# Designing a minibinder against a TrpR-like protein

A leucine surrounded by charged side chains marked this site, a mostly helical patch where three arginines lay alongside a greasy surface. The target was the TrpR-like protein YerC/YecD from Candidatus Woesebacteria, possibly just one domain of it. All structures and binding outcomes here came from computational prediction, and none was measured.

Target sequence: MTHVSRKKLEVQVDKFLNKLLTAVLTKKYSAKEASKIMKVLITPTEINMMRKRIGIIYLLNKGMDLENISKLTKTTRQTVARIRLQLLEVESEDKQYLINILKKIQFTRGIKDLFNAILSIDISRSTMKKKISPF

Starting binder, 85 residues: DADADFDPAENARLLARFRRLIREDTFEAAEQMLDIGFDALEKGNFRLARQVIDELRRNPSSRHQLLLEALSGNFEHDVRAAAAQ

Folding the sequences together gives this model.
Amino acid sequence: MTHVSRKKLEVQVDKFLNKLLTAVLTKKYSAKEASKIMKVLITPTEINMMRKRIGIIYLLNKGMDLENISKLTKTTRQTVARIRLQLLEVESEDKQYLINILKKIQFTRGIKDLFNAILSIDISRSTMKKKISPF
Amino acid sequence: DADADFDPAENARLLARFRRLIREDTFEAAEQMLDIGFDALEKGNFRLARQVIDELRRNPSSRHQLLLEALSGNFEHDVRAAAAQ
């Protein structure tokens, strides 16, 4: 049946496309070069959702509840819950690798003040609410 | 009460669908369950929301625990907010 041959060909094409993606992602880039690559590969809408996803992952790891995360990231409680559900499909080792990268990012004083303000709001709310488990 | 504003037959149909989805325990089924639960909360259909929360409690899994935590925390907040109108 031609559909069996087509499925085998699709697997080979997928492997080839994955090799292309991996080659691009594993090249060493400056921040400016990475921005150029992202602008070619990712739409403005996708970039916005990626920024929100990274922020949601960061705030979930800090133990913030879903309602506060949705308010601060300008998403919905449903969007935050969906991202949390999607993260269950990812291997724990891979999630922890990204979380460790996020923990090590050094920020300027202004950015640190912004994050501390966000965390202070969450800390005030979490003392009034039951504990939230990280991931 | 606000439950009188929602068609009981439609609630029964949605709950039956939720019960079929909960047995699959797949990512795709969990996404549909999430949508059913949050749509119920958004519309103020708190009878249906409570029923699907109870189904999640009776059928534990890693996915169902996440759904339960998301829906039950928001259910209490949304019920209290509706009462304060």

The binder's helix 2 lay against the target's Arg77, Gln78, Ala81, Arg82 and that central leucine, Leu85. Helix 4 ran alongside, forming salt bridges to the target's Arg77, Arg84 and Glu89. Every replacement was made in the binder, and each trial was built on and compared with the running best.

## Trial 1: tryptophan in place of Ala30, serine in place of Phe38, lysine in place of His77

This variant ranked far lower than the start, and its position on the target became uncertain. Ala30 had sat against target Leu85, perhaps leaving no room for tryptophan. Serine removed the ring that covered target Arg77, Gln78 and Ala81. His77 had made only marginal contact, so I suspected the first two replacements.

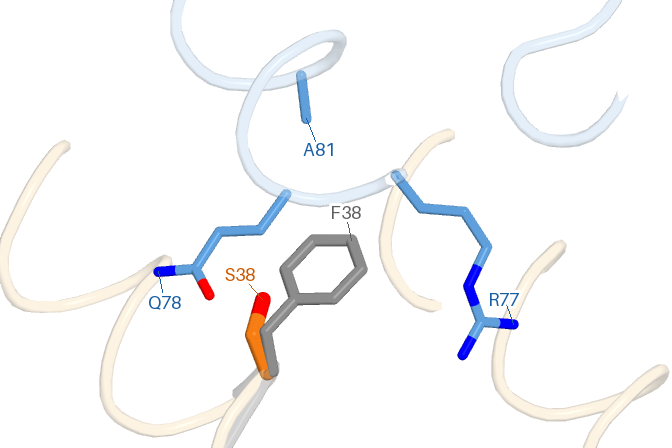
Serine in place of Phe38 near target Arg77, Gln78 and Ala81, with the old side chain gray, the new one orange and target residues blue. Throughout, dashed lines are the polar contacts of just the one model drawn; the description keeps to bonds found in a majority of the models.

## Trial 2: phenylalanine in place of Leu34, lysine in place of Asp35, glutamate in place of Asp78

The result was a large predicted loss, with no reliable placement. Asp35 had hydrogen-bonded to target Gln78 and paired with Arg82, which lysine would tend to repel. Phenylalanine may also have crowded Leu34's spot against target Ala81 and Arg82. Glutamate preserved the charge that had paired with target Arg77.

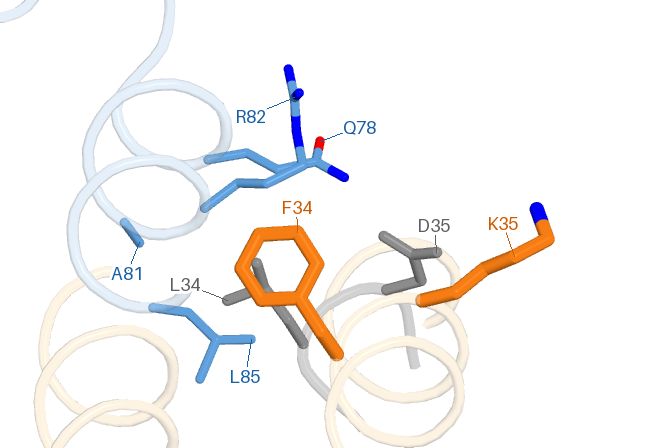
Phenylalanine in place of Leu34 and lysine in place of Asp35, with target Gln78, Ala81 and Arg82.

## Trial 3: tyrosine in place of Leu34, lysine in place of Glu69, glutamate in place of Asp78

Again the design ranked far lower and could not be placed dependably. Lysine reversed the charge of Glu69, the partner of target Arg84. An aromatic ring at 34 and the longer acid at 78 had now shared two losses, so their effects could not be separated.

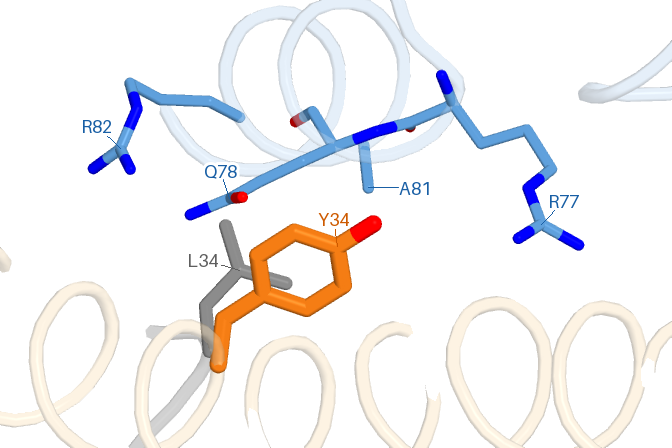
Tyrosine in place of Leu34, with target Ala81 and Arg82.

## Trial 4: histidine in place of Asp35, tyrosine in place of Leu66, aspartate in place of Ala70

The ranking was essentially unchanged, and the start remained the running best. His35 kept the hydrogen bond to target Gln78 but lost the salt bridge to Arg82. Tyr66 added contact with target Leu85 and a backbone hydrogen bond to Arg84, while Asp70 formed a salt bridge with that same arginine. Gains and losses may have cancelled.

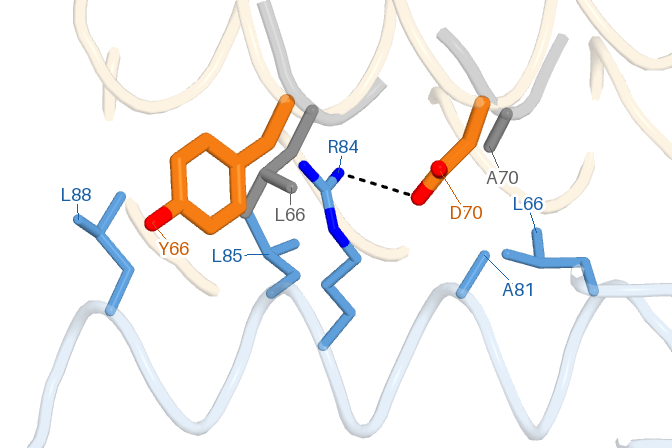
Tyrosine in place of Leu66 and aspartate in place of Ala70, with target Ala81, Arg84, Leu85 and Leu88.

## Trial 5: tyrosine in place of Phe27, alanine in place of Glu31, valine in place of Leu66

This combination ranked higher and became the running best. Tyr27 retained the ring's packing against target Leu85, Gln86 and Glu89 and added a hydrogen bond to Gln86, plausibly through its hydroxyl. Val66 touched target Leu85 instead of Leu88, and the binder's Leu67 also reached Leu85. These contacts apparently outweighed losing Glu31's salt bridge to target Arg82 and Phe38's contact with target Ala81.

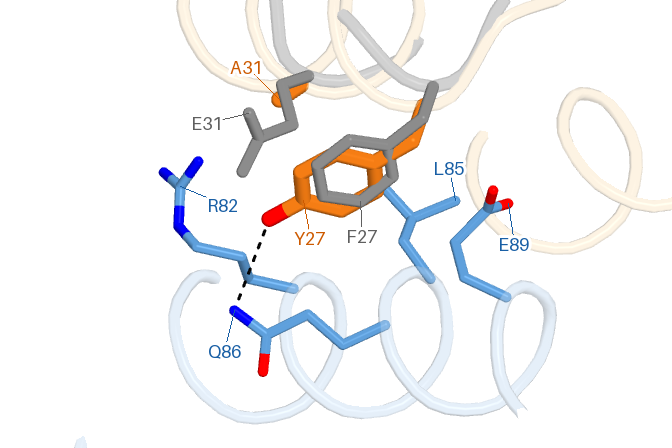
Tyrosine in place of Phe27 and alanine in place of Glu31, with target Arg82, Leu85, Gln86 and Glu89.

## Trial 6: leucine in place of Tyr27, tyrosine in place of Glu69, isoleucine in place of Ala70

A large predicted loss followed, leaving the binding mode unresolved. Leucine could not supply Tyr27's hydrogen bond to target Gln86, and tyrosine offered no charge to target Arg84. Isoleucine also added bulk where alanine had just brushed target Leu66 and Ala81.

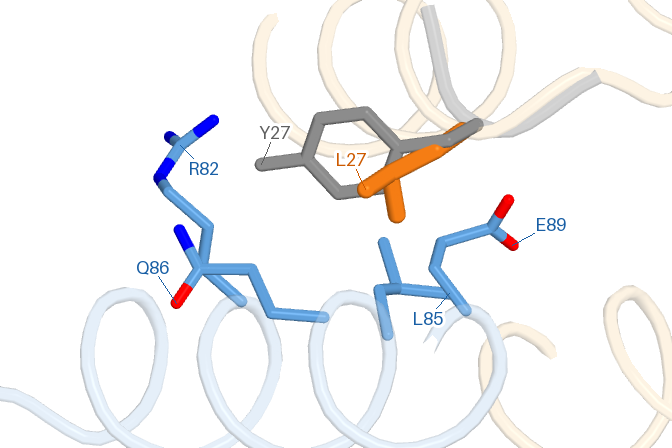
Leucine in place of Tyr27, with target Leu85, Gln86 and Glu89.

## Trial 7: isoleucine in place of Arg63, aspartate in place of Glu69

The pair ranked far lower, with no trustworthy pose. Arg63 had done two jobs, lying across target Leu85 and Leu88 while pairing with Glu89, and isoleucine could offer only the packing. Aspartate kept Glu69's charge but, being one carbon shorter, may have fallen short of target Arg84.

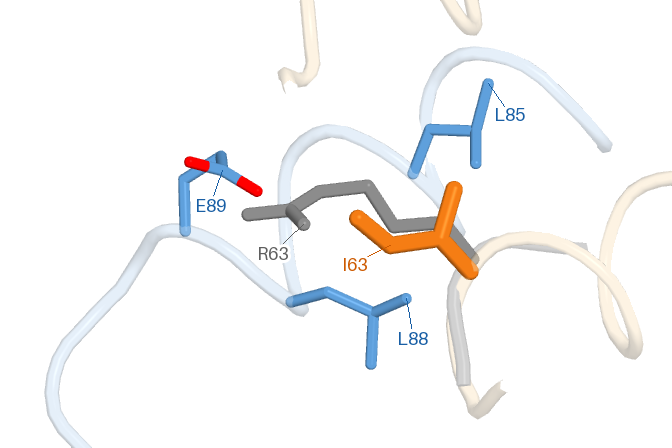
Isoleucine in place of Arg63, with target Leu85, Leu88 and Glu89.

## Trial 8: alanine in place of Asn74, asparagine in place of Asp78

These gave a predicted gain and were carried forward. In the running best, Asn74 had rested against target Arg77 and Asp78 had only grazed it. Afterwards Ala74 hardly reached that arginine and Asn78 had no consistent partner, so the contacts did not explain the gain. Alanine's preference for helices may have helped.

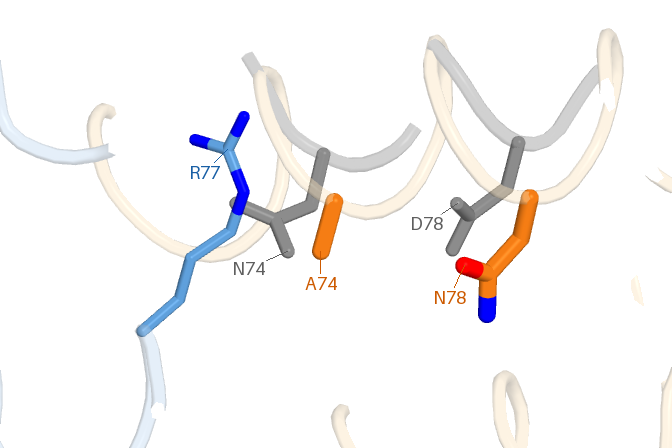
Alanine in place of Asn74 and asparagine in place of Asp78, with target Arg77.

## Trial 9: phenylalanine in place of Ala30, tyrosine in place of Leu68, glutamate in place of Gly73

The variant ranked far lower, and its docking was uncertain. Leu68 had made no lasting target contact, and Gly73 had only skimmed target Arg77. Ala30 directly faced target Leu85, making a ring there the likeliest source of crowding, as in trial 1.

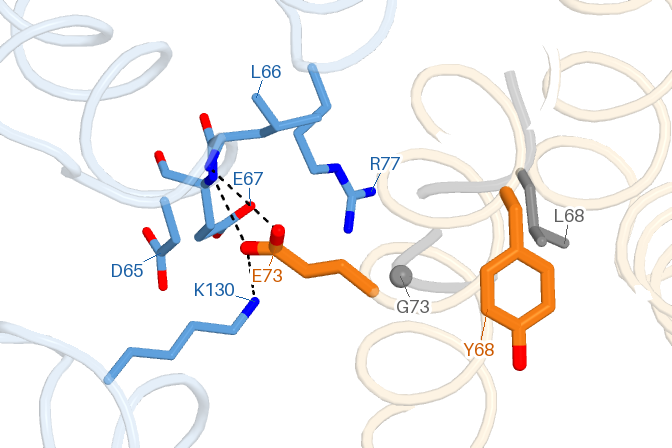
Glutamate in place of Gly73 and tyrosine in place of Leu68, with target Asp65, Leu66, Glu67 and Arg77.

## Trial 10: serine in place of Phe38, isoleucine in place of Arg63, aspartate in place of Glu69

Here too the predicted loss was large and no clear pose emerged. The pair from trial 7 again put the salt bridges to target Glu89 and Arg84 at risk. Removing Phe38's ring from target Arg77 and Gln78 brought no rescue.

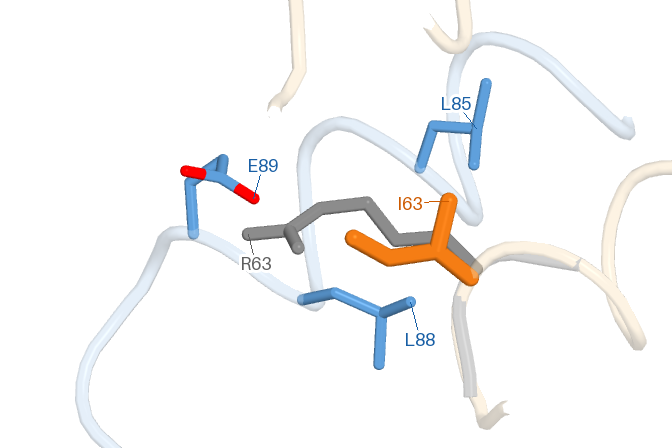
Isoleucine in place of Arg63, beside target Leu85, Leu88 and Glu89.

## Trial 11: lysine in place of Tyr27, glutamine in place of Ala31, glutamine in place of Gly73

This design ranked far lower and lacked a credible placement. Lysine might in principle have paired with target Glu89, but it gave up the flat ring that lay on Leu85 and Gln86. Both glutamines enlarged positions with only slight contact, leaving their share unclear.

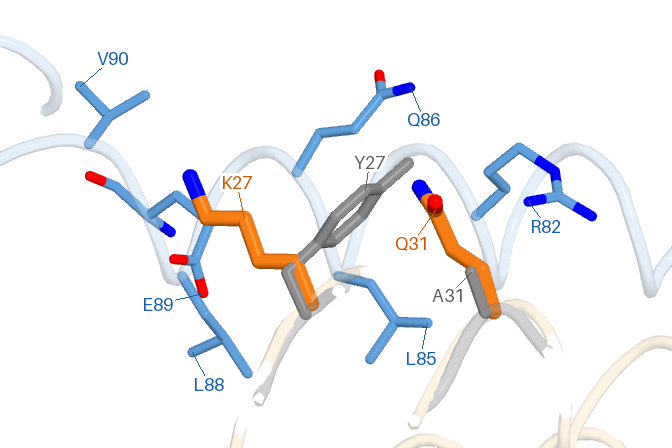
Lysine in place of Tyr27 and glutamine in place of Ala31, with target Arg82, Leu85, Gln86 and Glu89.

## Trial 12: phenylalanine in place of Ala30, glutamate in place of Gly73

The outcome was a large predicted loss, again without a settled pose. This repeated two replacements from trial 9 while keeping Leu68, so tyrosine there was not needed for a loss. All three variants with a ring at 30, facing target Leu85, had now fared poorly.

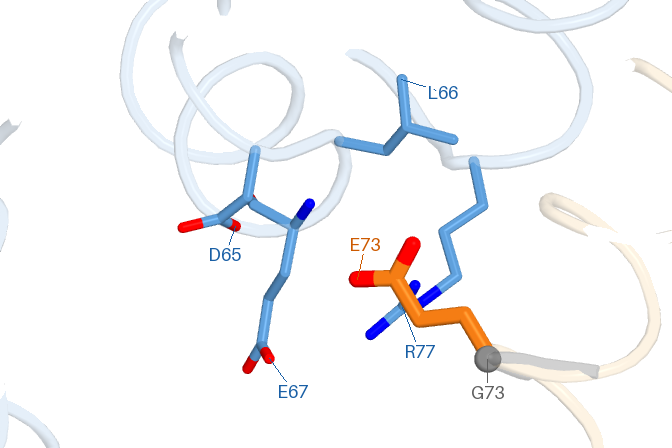
Glutamate in place of Gly73, with target Asp65, Leu66, Glu67 and Arg77.

## Trial 13: threonine in place of Ser62, tryptophan in place of Val66, threonine in place of Ala74

The trio ranked far lower, although the contacts offered little explanation. Thr62 still touched target Leu88, Thr74 rested on target Arg77, and Trp66 exchanged target Ala81 for Leu88 while keeping Arg84 and Leu85. Tryptophan's bulk or threonine's weak helix preference could have contributed.

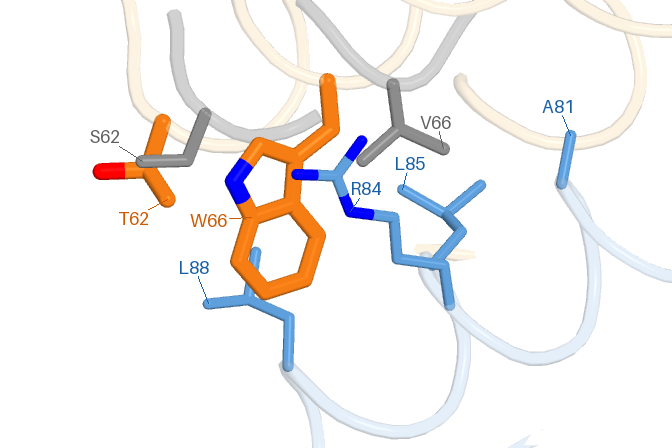
Tryptophan in place of Val66 and threonine in place of Ser62, with target Ala81, Arg84, Leu85 and Leu88.

## Trial 14: phenylalanine in place of Tyr27, lysine in place of Arg63, lysine in place of Glu69

This one ranked lower. Lys63 preserved arginine's packing and its salt bridge to target Glu89. The likelier costs were Phe27, which lost the hydrogen bond to target Gln86, and Lys69, which put a positive charge beside target Arg84.

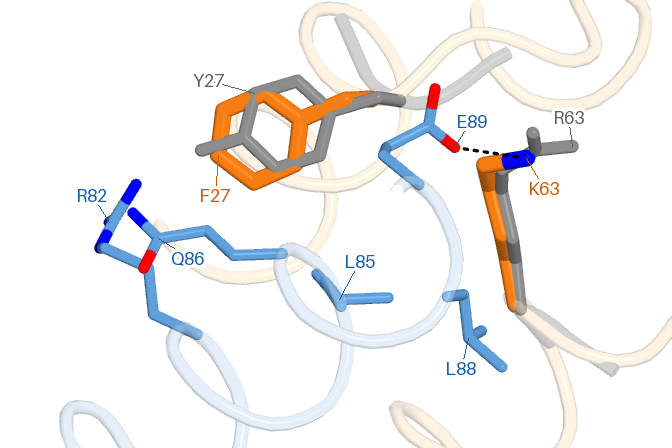
Phenylalanine in place of Tyr27 and lysine in place of Arg63, with target Leu85, Gln86, Leu88 and Glu89.

## Trial 15: phenylalanine in place of Tyr27, tyrosine in place of Phe38, arginine in place of Glu69

The predicted loss was large. The hydrogen bond to target Gln86 disappeared again, and Arg69 faced a like charge in target Arg84. Tyr38 kept the contacts with target Arg77 and Gln78 without adding any, while Val66 lost touch with target Ala81.

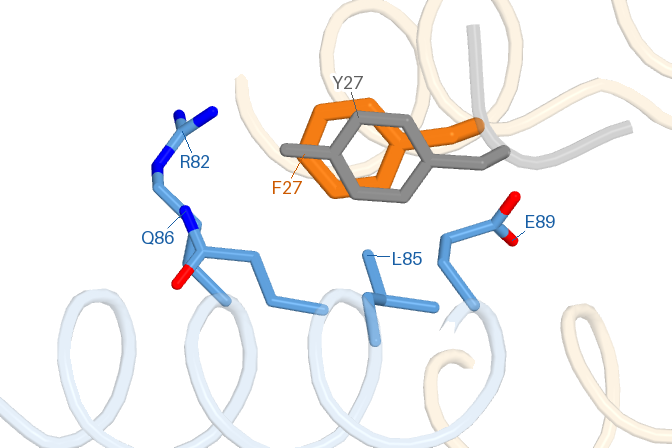
Phenylalanine in place of Tyr27, with target Leu85, Gln86 and Glu89.

## Trial 16: proline in place of Ser62, serine in place of Ala70, glutamate in place of Gly73

This variant ranked higher and became the running best, in a shifted pose. Ser70 hydrogen-bonded to target Arg84. Glu73 lay against target Asp65 and Leu66 and hydrogen-bonded to the latter's backbone, despite Asp65's like charge. Pro62 drew away from target Leu88.

Elsewhere, Val66 traded target Ala81 for Leu88, Phe38 regained target Ala81, His77 reached target Glu67, and Leu34 lost a contact with target Gln78. No single replacement could be credited. Still, Glu73 was tolerated here, which pointed to Phe30 as the likelier problem in trials 9 and 12.

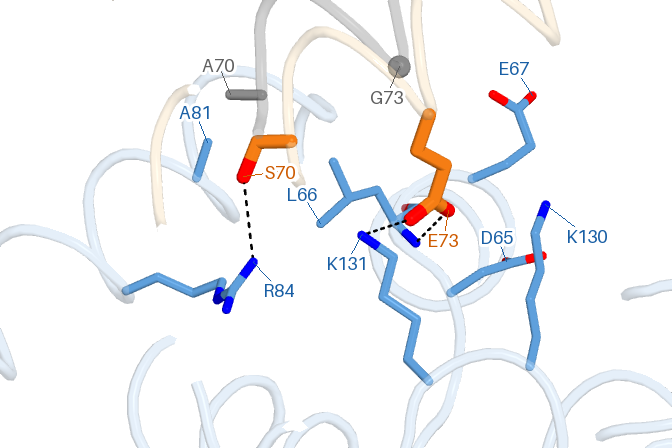
Glutamate in place of Gly73 and serine in place of Ala70, with target Asp65, Leu66 and Arg84.

## The final design

The overall best combined the replacements from trials 5, 8 and 16. It ranked far higher than the start, with a confidently predicted interface in which His77 and Asn78 both hydrogen-bonded to target Arg77.

Final sequence: DADADFDPAENARLLARFRRLIREDTYEAAAQMLDIGFDALEKGNFRLARQVIDELRRNPSPRHQVLLESLSEAFEHNVRAAAAQ

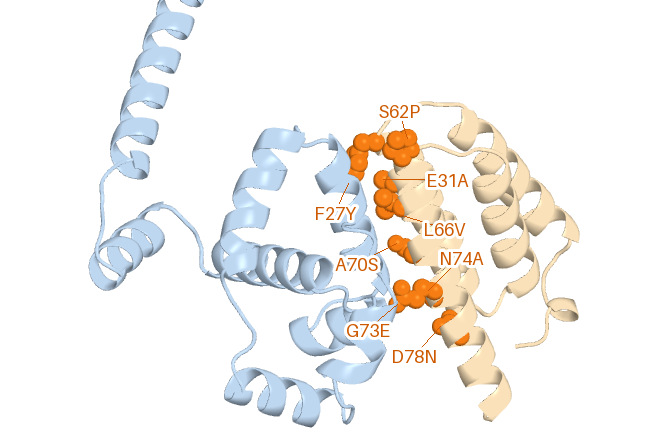
The final complex, with the target pale blue, the binder pale orange and side chains that differ from the start as orange spheres.

## What this target wants from a binder

The predictions favored close nonpolar packing around target Leu85, from tyrosine at binder position 27, a small residue at 30, valine at 66 and leucine at 67. Tyrosine also supplied a hydrogen bond to target Gln86. Leu34 and Phe38 covered target Ala81 and the neighboring arginines.

Around that center, they favored complementary polar groups: aspartate at 35 for target Gln78 and Arg82, a long positive side chain at 63 for target Glu89, and glutamate at 69 with serine at 70 for target Arg84. Glutamate at 73 reached the target's Leu66 backbone, while acids at 31 and 78 were dispensable.

Since replacements always came in groups, the cautions are inferences. The predictions argued against rings at 30 or 34, losing the ring at 27 or 38, and positive charges facing target Arg82 or Arg84. Above all, they argued for keeping Glu69, since every variant that replaced it ranked lower.